Designing a minibinder for a Dendrobium HMA domain

The binder covers an exposed strand edge, a neighbouring helix and adjoining loops on its target, an HMA domain-containing protein from Dendrobium. All structures and outcomes here are computed, not measured in an assay.

Target sequence: MKQKITIKVQTNCDKGLIRNTMHSISSFKGVESIAVEGEDKDHFIIIGDGIDLIKLTKSLRKKFGHADILTVEPIMNQNDEISALMNDEENLENGF

Starting binder: MSRAERAARRIARLLREATGEDYTVELVTEDGRPVADDDDVDAILKAFEENGTVLYAWVELRR

This is the structural model for those sequences.
Amino acid sequence: MKQKITIKVQTNCDKGLIRNTMHSISSFKGVESIAVEGEDKDHFIIIGDGIDLIKLTKSLRKKFGHADILTVEPIMNQNDEISALMNDEENLENGF
Amino acid sequence: MSRAERAARRIARLLREATGEDYTVELVTEDGRPVADDDDVDAILKAFEENGTVLYAWVELRR
Repeated sequence: MKQKITIKVQTNCDKGLIRNTMHSISSFKGVESIAVEGEDKDHFIIIGDGIDLIKLTKSLRKKFGHADILTVEPIMNQNDEISALMNDEENLENGF
Repeated sequence: MSRAERAARRIARLLREATGEDYTVELVTEDGRPVADDDDVDAILKAFEENGTVLYAWVELRR
């Protein structure tokens, strides 16, 4: 079952750190897509299946000093909701 | 307290131990209804305890 994980980090809009972090998250088992949102680029939206939430949180805390899971939501197995969220991310890893 | 509610509280406790934050956890199916099958509840809890994965659950940070 796929899920959408929203994580908020404490960042100073360091684009290099954000890019490195997106690469690191994409190598986690089960991650299908990643988006960065928020005015300060401090929200990571991660979609996947079977993701280790504890390991993910600890990895982000190591990079940003502070990271909290805000929500984990089950995703219905429908393409349109996931596709709409992922249009800009098709060029990442494991795109459709 | 149902088995699903006990499992949800255990997941929240484990998340608090791992992250230091309090969470609200509710075991739900894909359509948002509570998980009612005890075997499914046990499988969900086992997946979280063994692999850190949250299946069939809604999780929200409590402020």

Each trial mutates the incumbent, the best binder so far. Residues belong to the binder unless marked as the target's.

Problem 1. Val54 touches target Leu53 and Val72, and its backbone hydrogen-bonds to target Gln3. Leu55 grazes target Met1 and Gln3, while Val59 pairs backbones with target Val72. Do V54A, L55P and V59I bring about stronger predicted binding?

Solution. Yes, much stronger, and all three are kept. Ala54 retains its backbone bond but sheds its packing, Pro55 grazes target Gln3, and Trp58 gains contact with target Pro74. Ile59 still pairs with and rests against target Val72, perhaps filling that space better.

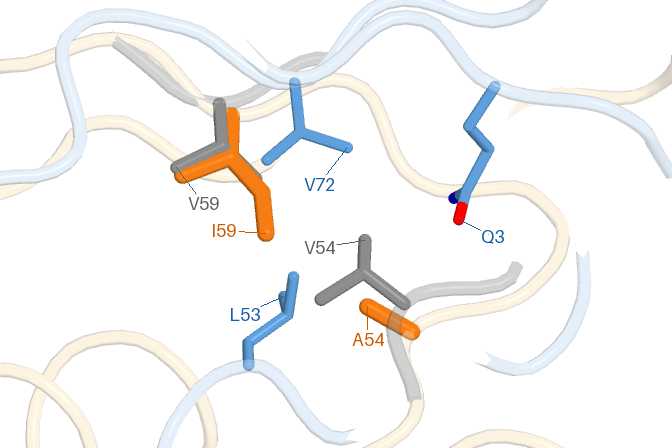
V59I and V54A beside target Gln3, Leu53 and Val72, with old side chains gray, new ones orange and target residues blue. Dashes in these pictures mark polar contacts in a single prediction; the text follows the consensus of the predictions, so the two can differ.

Problem 2. Glu21 lies against the like-charged target Asp68, Tyr23 hydrogen-bonds to the backbone of target Ile69, and Phe48 touches target Ile54. Do E21D, Y23F and F48E reduce predicted affinity?

Solution. Yes, sharply. No reliable complex emerges, so the new contacts are unknown. Removing the tyrosine hydroxyl and putting a charge beside a hydrophobic residue are both plausible costs.

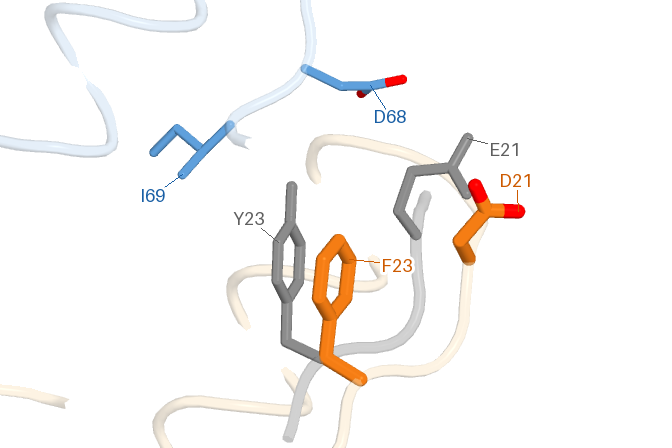
Y23F and E21D overlaid on the incumbent's pose, near target Asp68 and Ile69.

Problem 3. Glu21 meets target Asp68, Pro55 grazes target Gln3, and Ile59 rests on target Val72. Would the E21S, P55M, I59V variant be preferred over the incumbent?

Solution. No, the incumbent is predicted to bind better. Ser21 hydrogen-bonds to target Asp68, Met55 touches target Gly50, and Val59 keeps the existing contacts. Losing proline's rigidity or isoleucine's extra carbon may outweigh the gains.

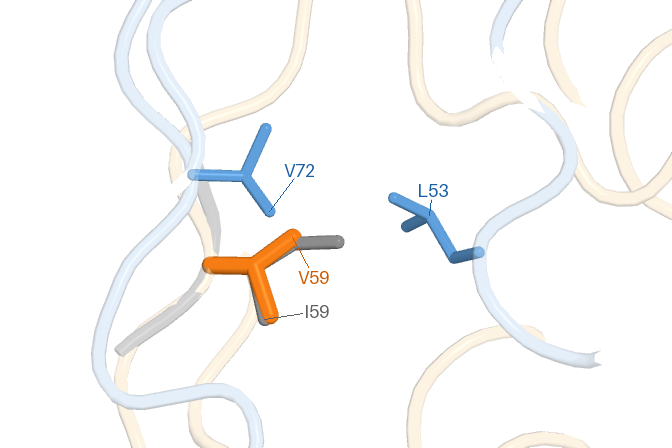
I59V beside target Leu53 and Val72.

Problem 4. Tyr23 bonds to target Ile69, Glu30 touches target Met1, and Glu60 lies against target Thr71. Do Y23W, E30P and E60L leave modelled binding increased, decreased or unchanged?

Solution. Greatly decreased, with the binder's placement uncertain. Tryptophan probably cannot reproduce tyrosine's hydrogen-bond geometry, though the other mutations may contribute.

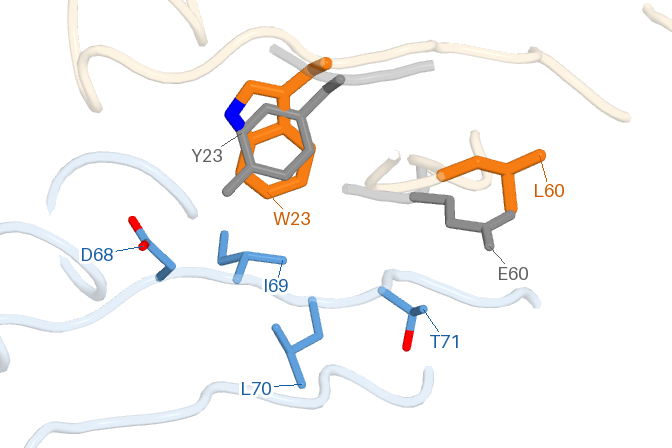
Y23W and E60L overlaid on the incumbent's pose, along target Asp68 to Thr71.

Problem 5. Ala54 and Pro55 sit by target Gln3, Glu60 touches target Thr71, and Leu61 pairs backbones with target Leu70. What do A54L, P55R, E60R and L61P do to predicted affinity?

Solution. They reduce it severely, leaving no dependable pose. Pro61 is a natural suspect, since proline lacks the amide hydrogen used in strand pairing.

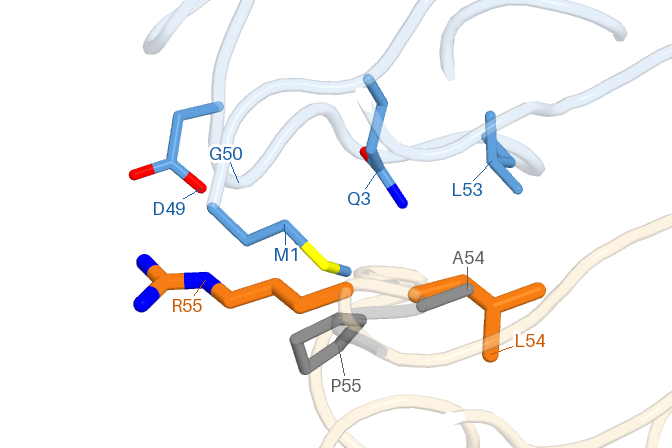
A54L and P55R with target Met1, Gln3, Asp49, Gly50 and Leu53.

Problem 6. Glu21, Glu60 and Leu61 touch target Asp68, Thr71 and Leu70 respectively, while Ala57 skims target Gln3, Val72 and Pro74. Do E21Q, A57Y, E60K and L61Y strengthen computed binding?

Solution. No, it weakens greatly, and the contacts cannot be assigned. Two new aromatic rings may crowd the binder's pairing strand.

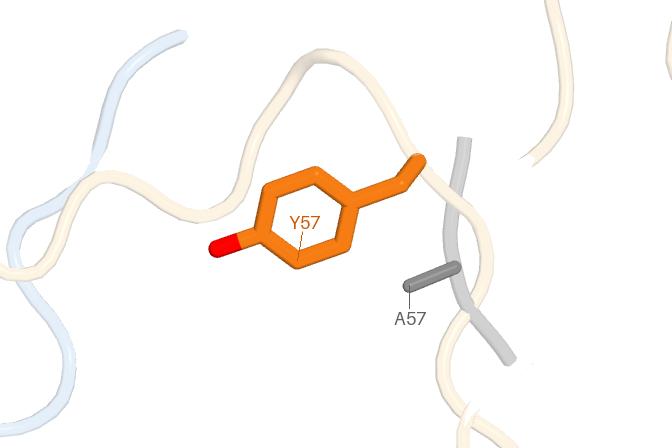
A57Y, with no target residue near enough to draw.

Problem 7. Ala18, in the first helix, touches target Ile54. In the loops, Asp31 grazes target Met76 and Ala54 bonds to target Gln3. Do A18L, D31Y and A54T lower expected affinity?

Solution. Yes, by a wide margin. Yet Leu18 adds a backbone bond to target Arg61, Tyr31 reaches target Asp80, and Thr54 adds contact with target Leu53. These contacts do not explain the loss.

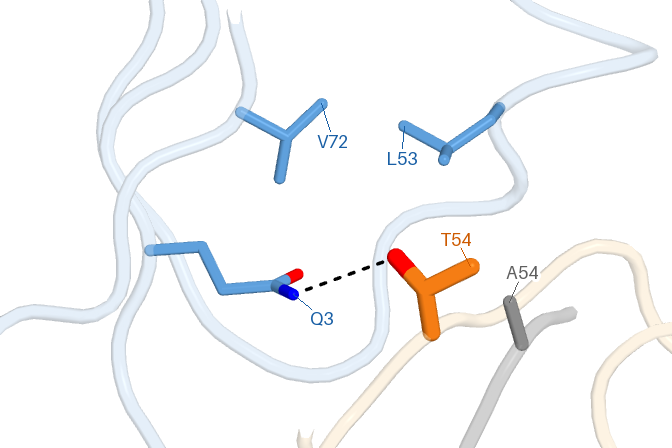
A54T beside target Gln3, Leu53 and Val72.

Problem 8. Tyr23 rests on and bonds to target Ile69, Thr29 grazes target Met1, and Ala57 makes only light contact. Would the Y23D, T29N, A57S variant be the better choice?

Solution. No, the incumbent binds far better in the prediction, and the variant has no trustworthy pose. Aspartate likely supplies neither tyrosine's reach nor its ring packing.

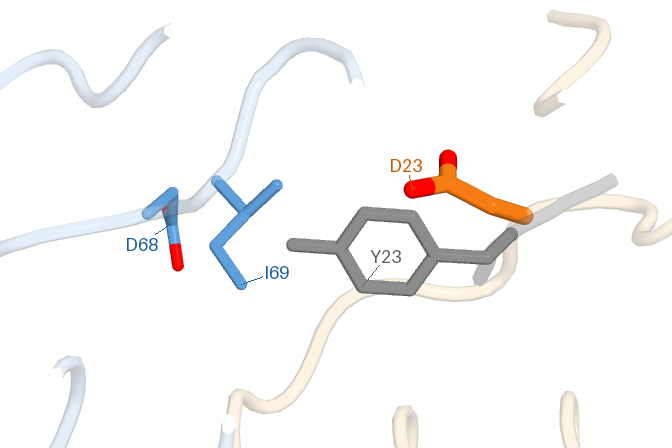
Y23D overlaid on the incumbent's pose, near target Asp68 and Ile69.

Problem 9. Trp58 covers target Glu73 and Pro74, Leu61 pairs with target Leu70, and Arg63 has no lasting target contact. How should the predicted effect of W58Y, L61R and R63N on binding be classified?

Solution. Increased, and all three carry forward. Tyr58 covers the same residues, and Asn63 stays free. Arg61 preserves the backbone bond and packing while adding a salt bridge to target Asp68. That charge pairing is the likeliest benefit, though it is not tested alone.

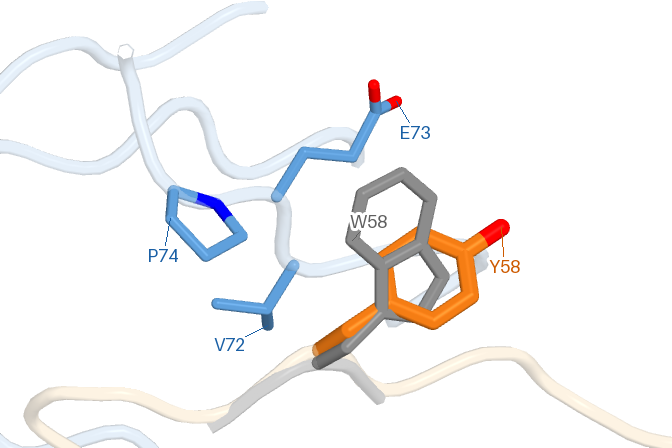
W58Y beside target Val72, Glu73 and Pro74.

Problem 10. Gly52 shares a backbone hydrogen bond with target Leu53, Pro55 grazes target Gln3, and Arg61 bridges to target Asp68. What happens to modelled affinity with G52K, P55L and R61F?

Solution. It drops steeply, and the pose becomes unreliable. Phenylalanine cannot form the salt bridge, and replacing both glycine and proline may reshape the loop.

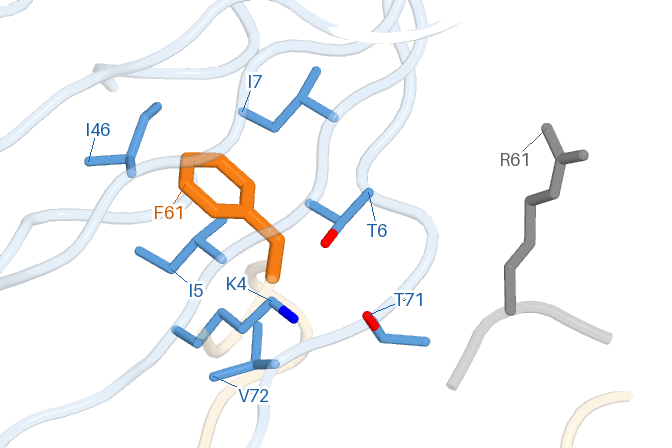
R61F overlaid on the incumbent's pose, with target residues including Ile5, Thr71 and Val72.

Problem 11. Val41 and Lys46, in the second helix, make no steady target contact. Thr53 touches target Gly50, and Glu60 touches target Thr71. Do V41A, K46R, T53I and E60R produce stronger predicted binding?

Solution. Yes, and this variant becomes the incumbent. Ile53 touches both target Gly50 and Ile51, Arg60 stays on target Thr71, and Ala41 and Arg46 remain uninvolved. Better hydrophobic packing against the target loop may account for the gain.

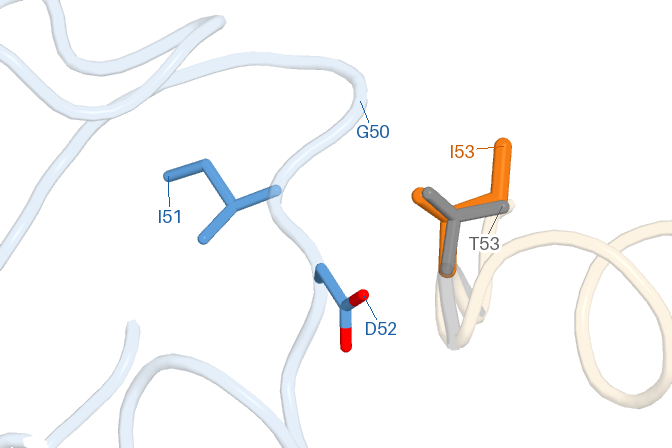
T53I beside target Gly50, Ile51 and Asp52.

Problem 12. Gly32 skims target Met76, while Gly52 and Ile59 bond to the backbones of target Leu53 and Val72. Do G32D, G52D and I59V reduce computed affinity?

Solution. Yes, heavily, with no convincing pose. The loop at Gly52 may need a backbone shape or close fit that only glycine readily allows.

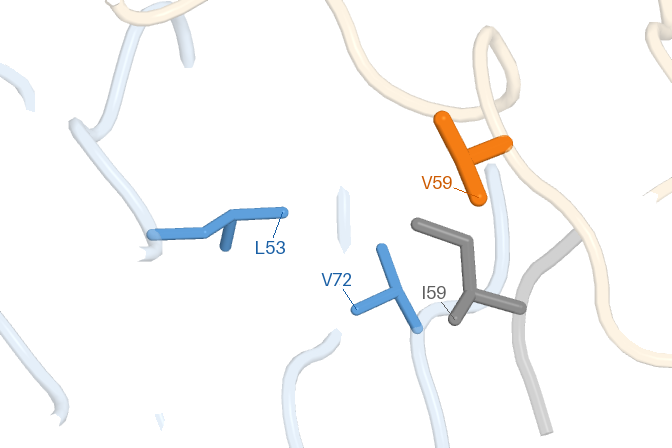
I59V overlaid on the incumbent's pose, near target Leu53 and Val72.

Problem 13. Tyr23 bonds to target Ile69, Gly52 bonds to target Leu53, and Tyr56 leans on target Met1. Would the Y23F, G52Y, Y56F variant be preferred?

Solution. No, predicted binding strongly favors the incumbent, and the new contacts are unresolved. Phe23 lacks the bonding hydroxyl and Tyr52 may crowd the loop, but their effects cannot be separated.

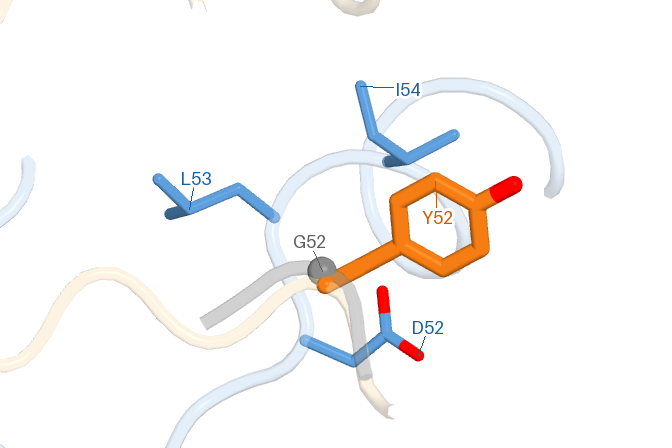
G52Y beside target Asp52, Leu53 and Ile54.

Problem 14. Thr29 grazes target Met1 and Met76, Ala57 skims target Gln3 and Val72 to Pro74, and Arg60 touches target Thr71. With T29S, A57I and R60K, is expected binding increased, decreased or unchanged?

Solution. Decreased substantially, without a reliable pose. The other two mutations are conservative, so suspicion falls on Ile57, at a site that may suit only alanine's small, nonpolar side chain.

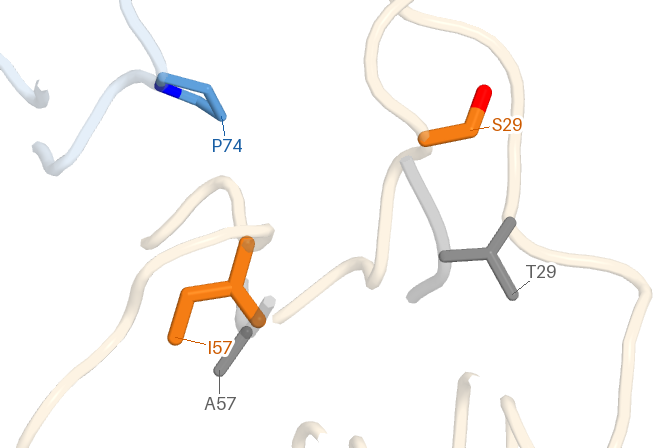
A57I and T29S with target Pro74.

Problem 15. Thr24, in the first strand, and Val35, in a loop, lack steady target contacts, while Thr29 grazes target Met1 and Met76. What do T24V, T29D and V35L do to predicted affinity?

Solution. They raise it, and all are kept. Val24 and Leu35 stay off the interface, Asp29 grazes only target Met76, and Glu30 loses its packing against target Met1. The contacts offer no explanation for the gain.

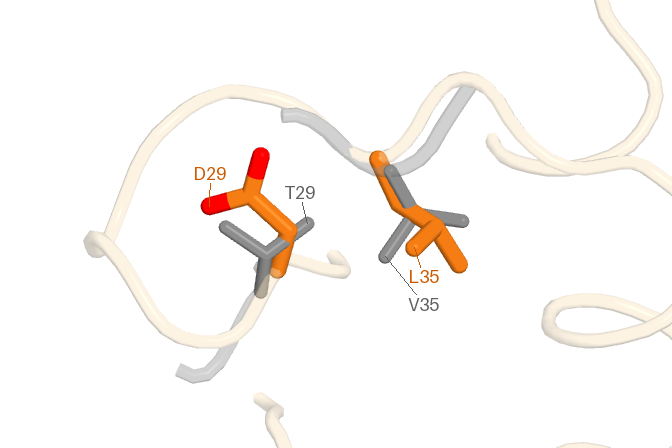
T29D and V35L, with no target residue near enough to draw.

Problem 16. Ile53 touches target Gly50 and Ile51, Tyr58 covers target Glu73 and Pro74, and Ile59 pairs with target Val72. Do I53R, Y58W and I59M strengthen modelled binding?

Solution. No, it weakens greatly. Arg53 loses target Ile51, Trp58 keeps the same partners, and Met59 adds contact with target Leu53. Flexible side chains may fit these sites less well than branched isoleucine.

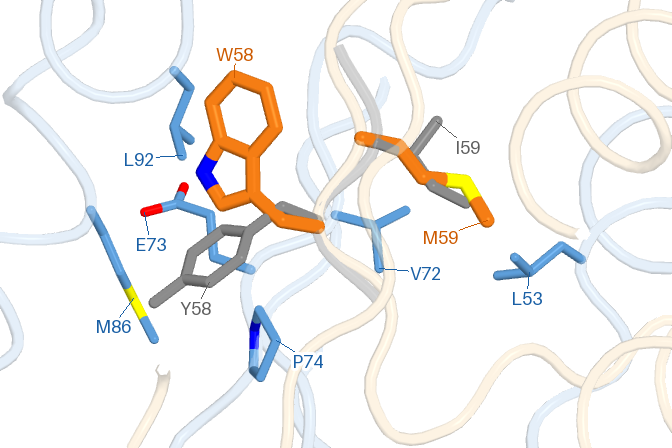
I59M and Y58W, with the old binder overlaid on the new pose and target residues including Leu53, Val72, Glu73 and Pro74.

The best design comes from trial 15 and also carries the mutations of trials 1, 9 and 11. It has a confidently modelled interface and is predicted to bind far better than the start.

Final binder: MSRAERAARRIARLLREATGEDYVVELVDEDGRPLADDDDADAILRAFEENGIAPYAYIRRRN

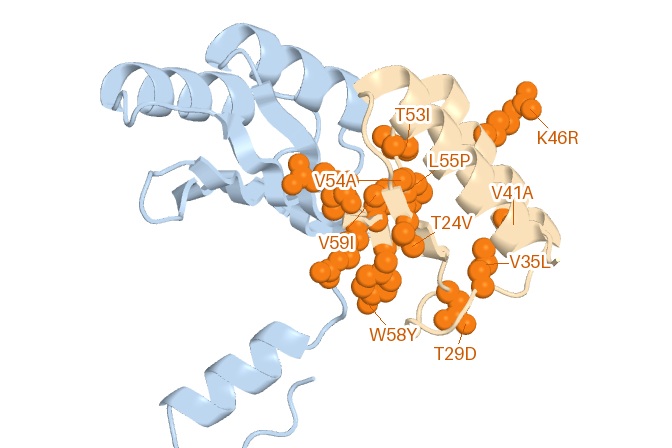
The final complex, with the target pale blue, the binder pale orange and side chains that differ from the start as orange spheres.

The predictions favor a binder strand that pairs with target Leu70 and Val72, with Ile59 providing hydrophobic packing and Arg61 reaching target Asp68. They also favor Tyr23 bonding to target Ile69, an aromatic ring at position 58 over target Glu73 and Pro74, and nonpolar Ala18 and Phe48 against target Ile54. Leading into the strand, the preferred residues are Gly52 for its backbone bond, hydrophobic Ile53, small Ala54, rigid Pro55 and small Ala57.

The predictions disfavor variants that replace Tyr23, Gly52 or Ala57, enlarge Ala54, swap Ile59 for valine or methionine, or put proline or an aromatic ring at position 61. Because the mutations come in groups, each of these preferences is an inference, and extra contacts alone do not ensure better predicted binding.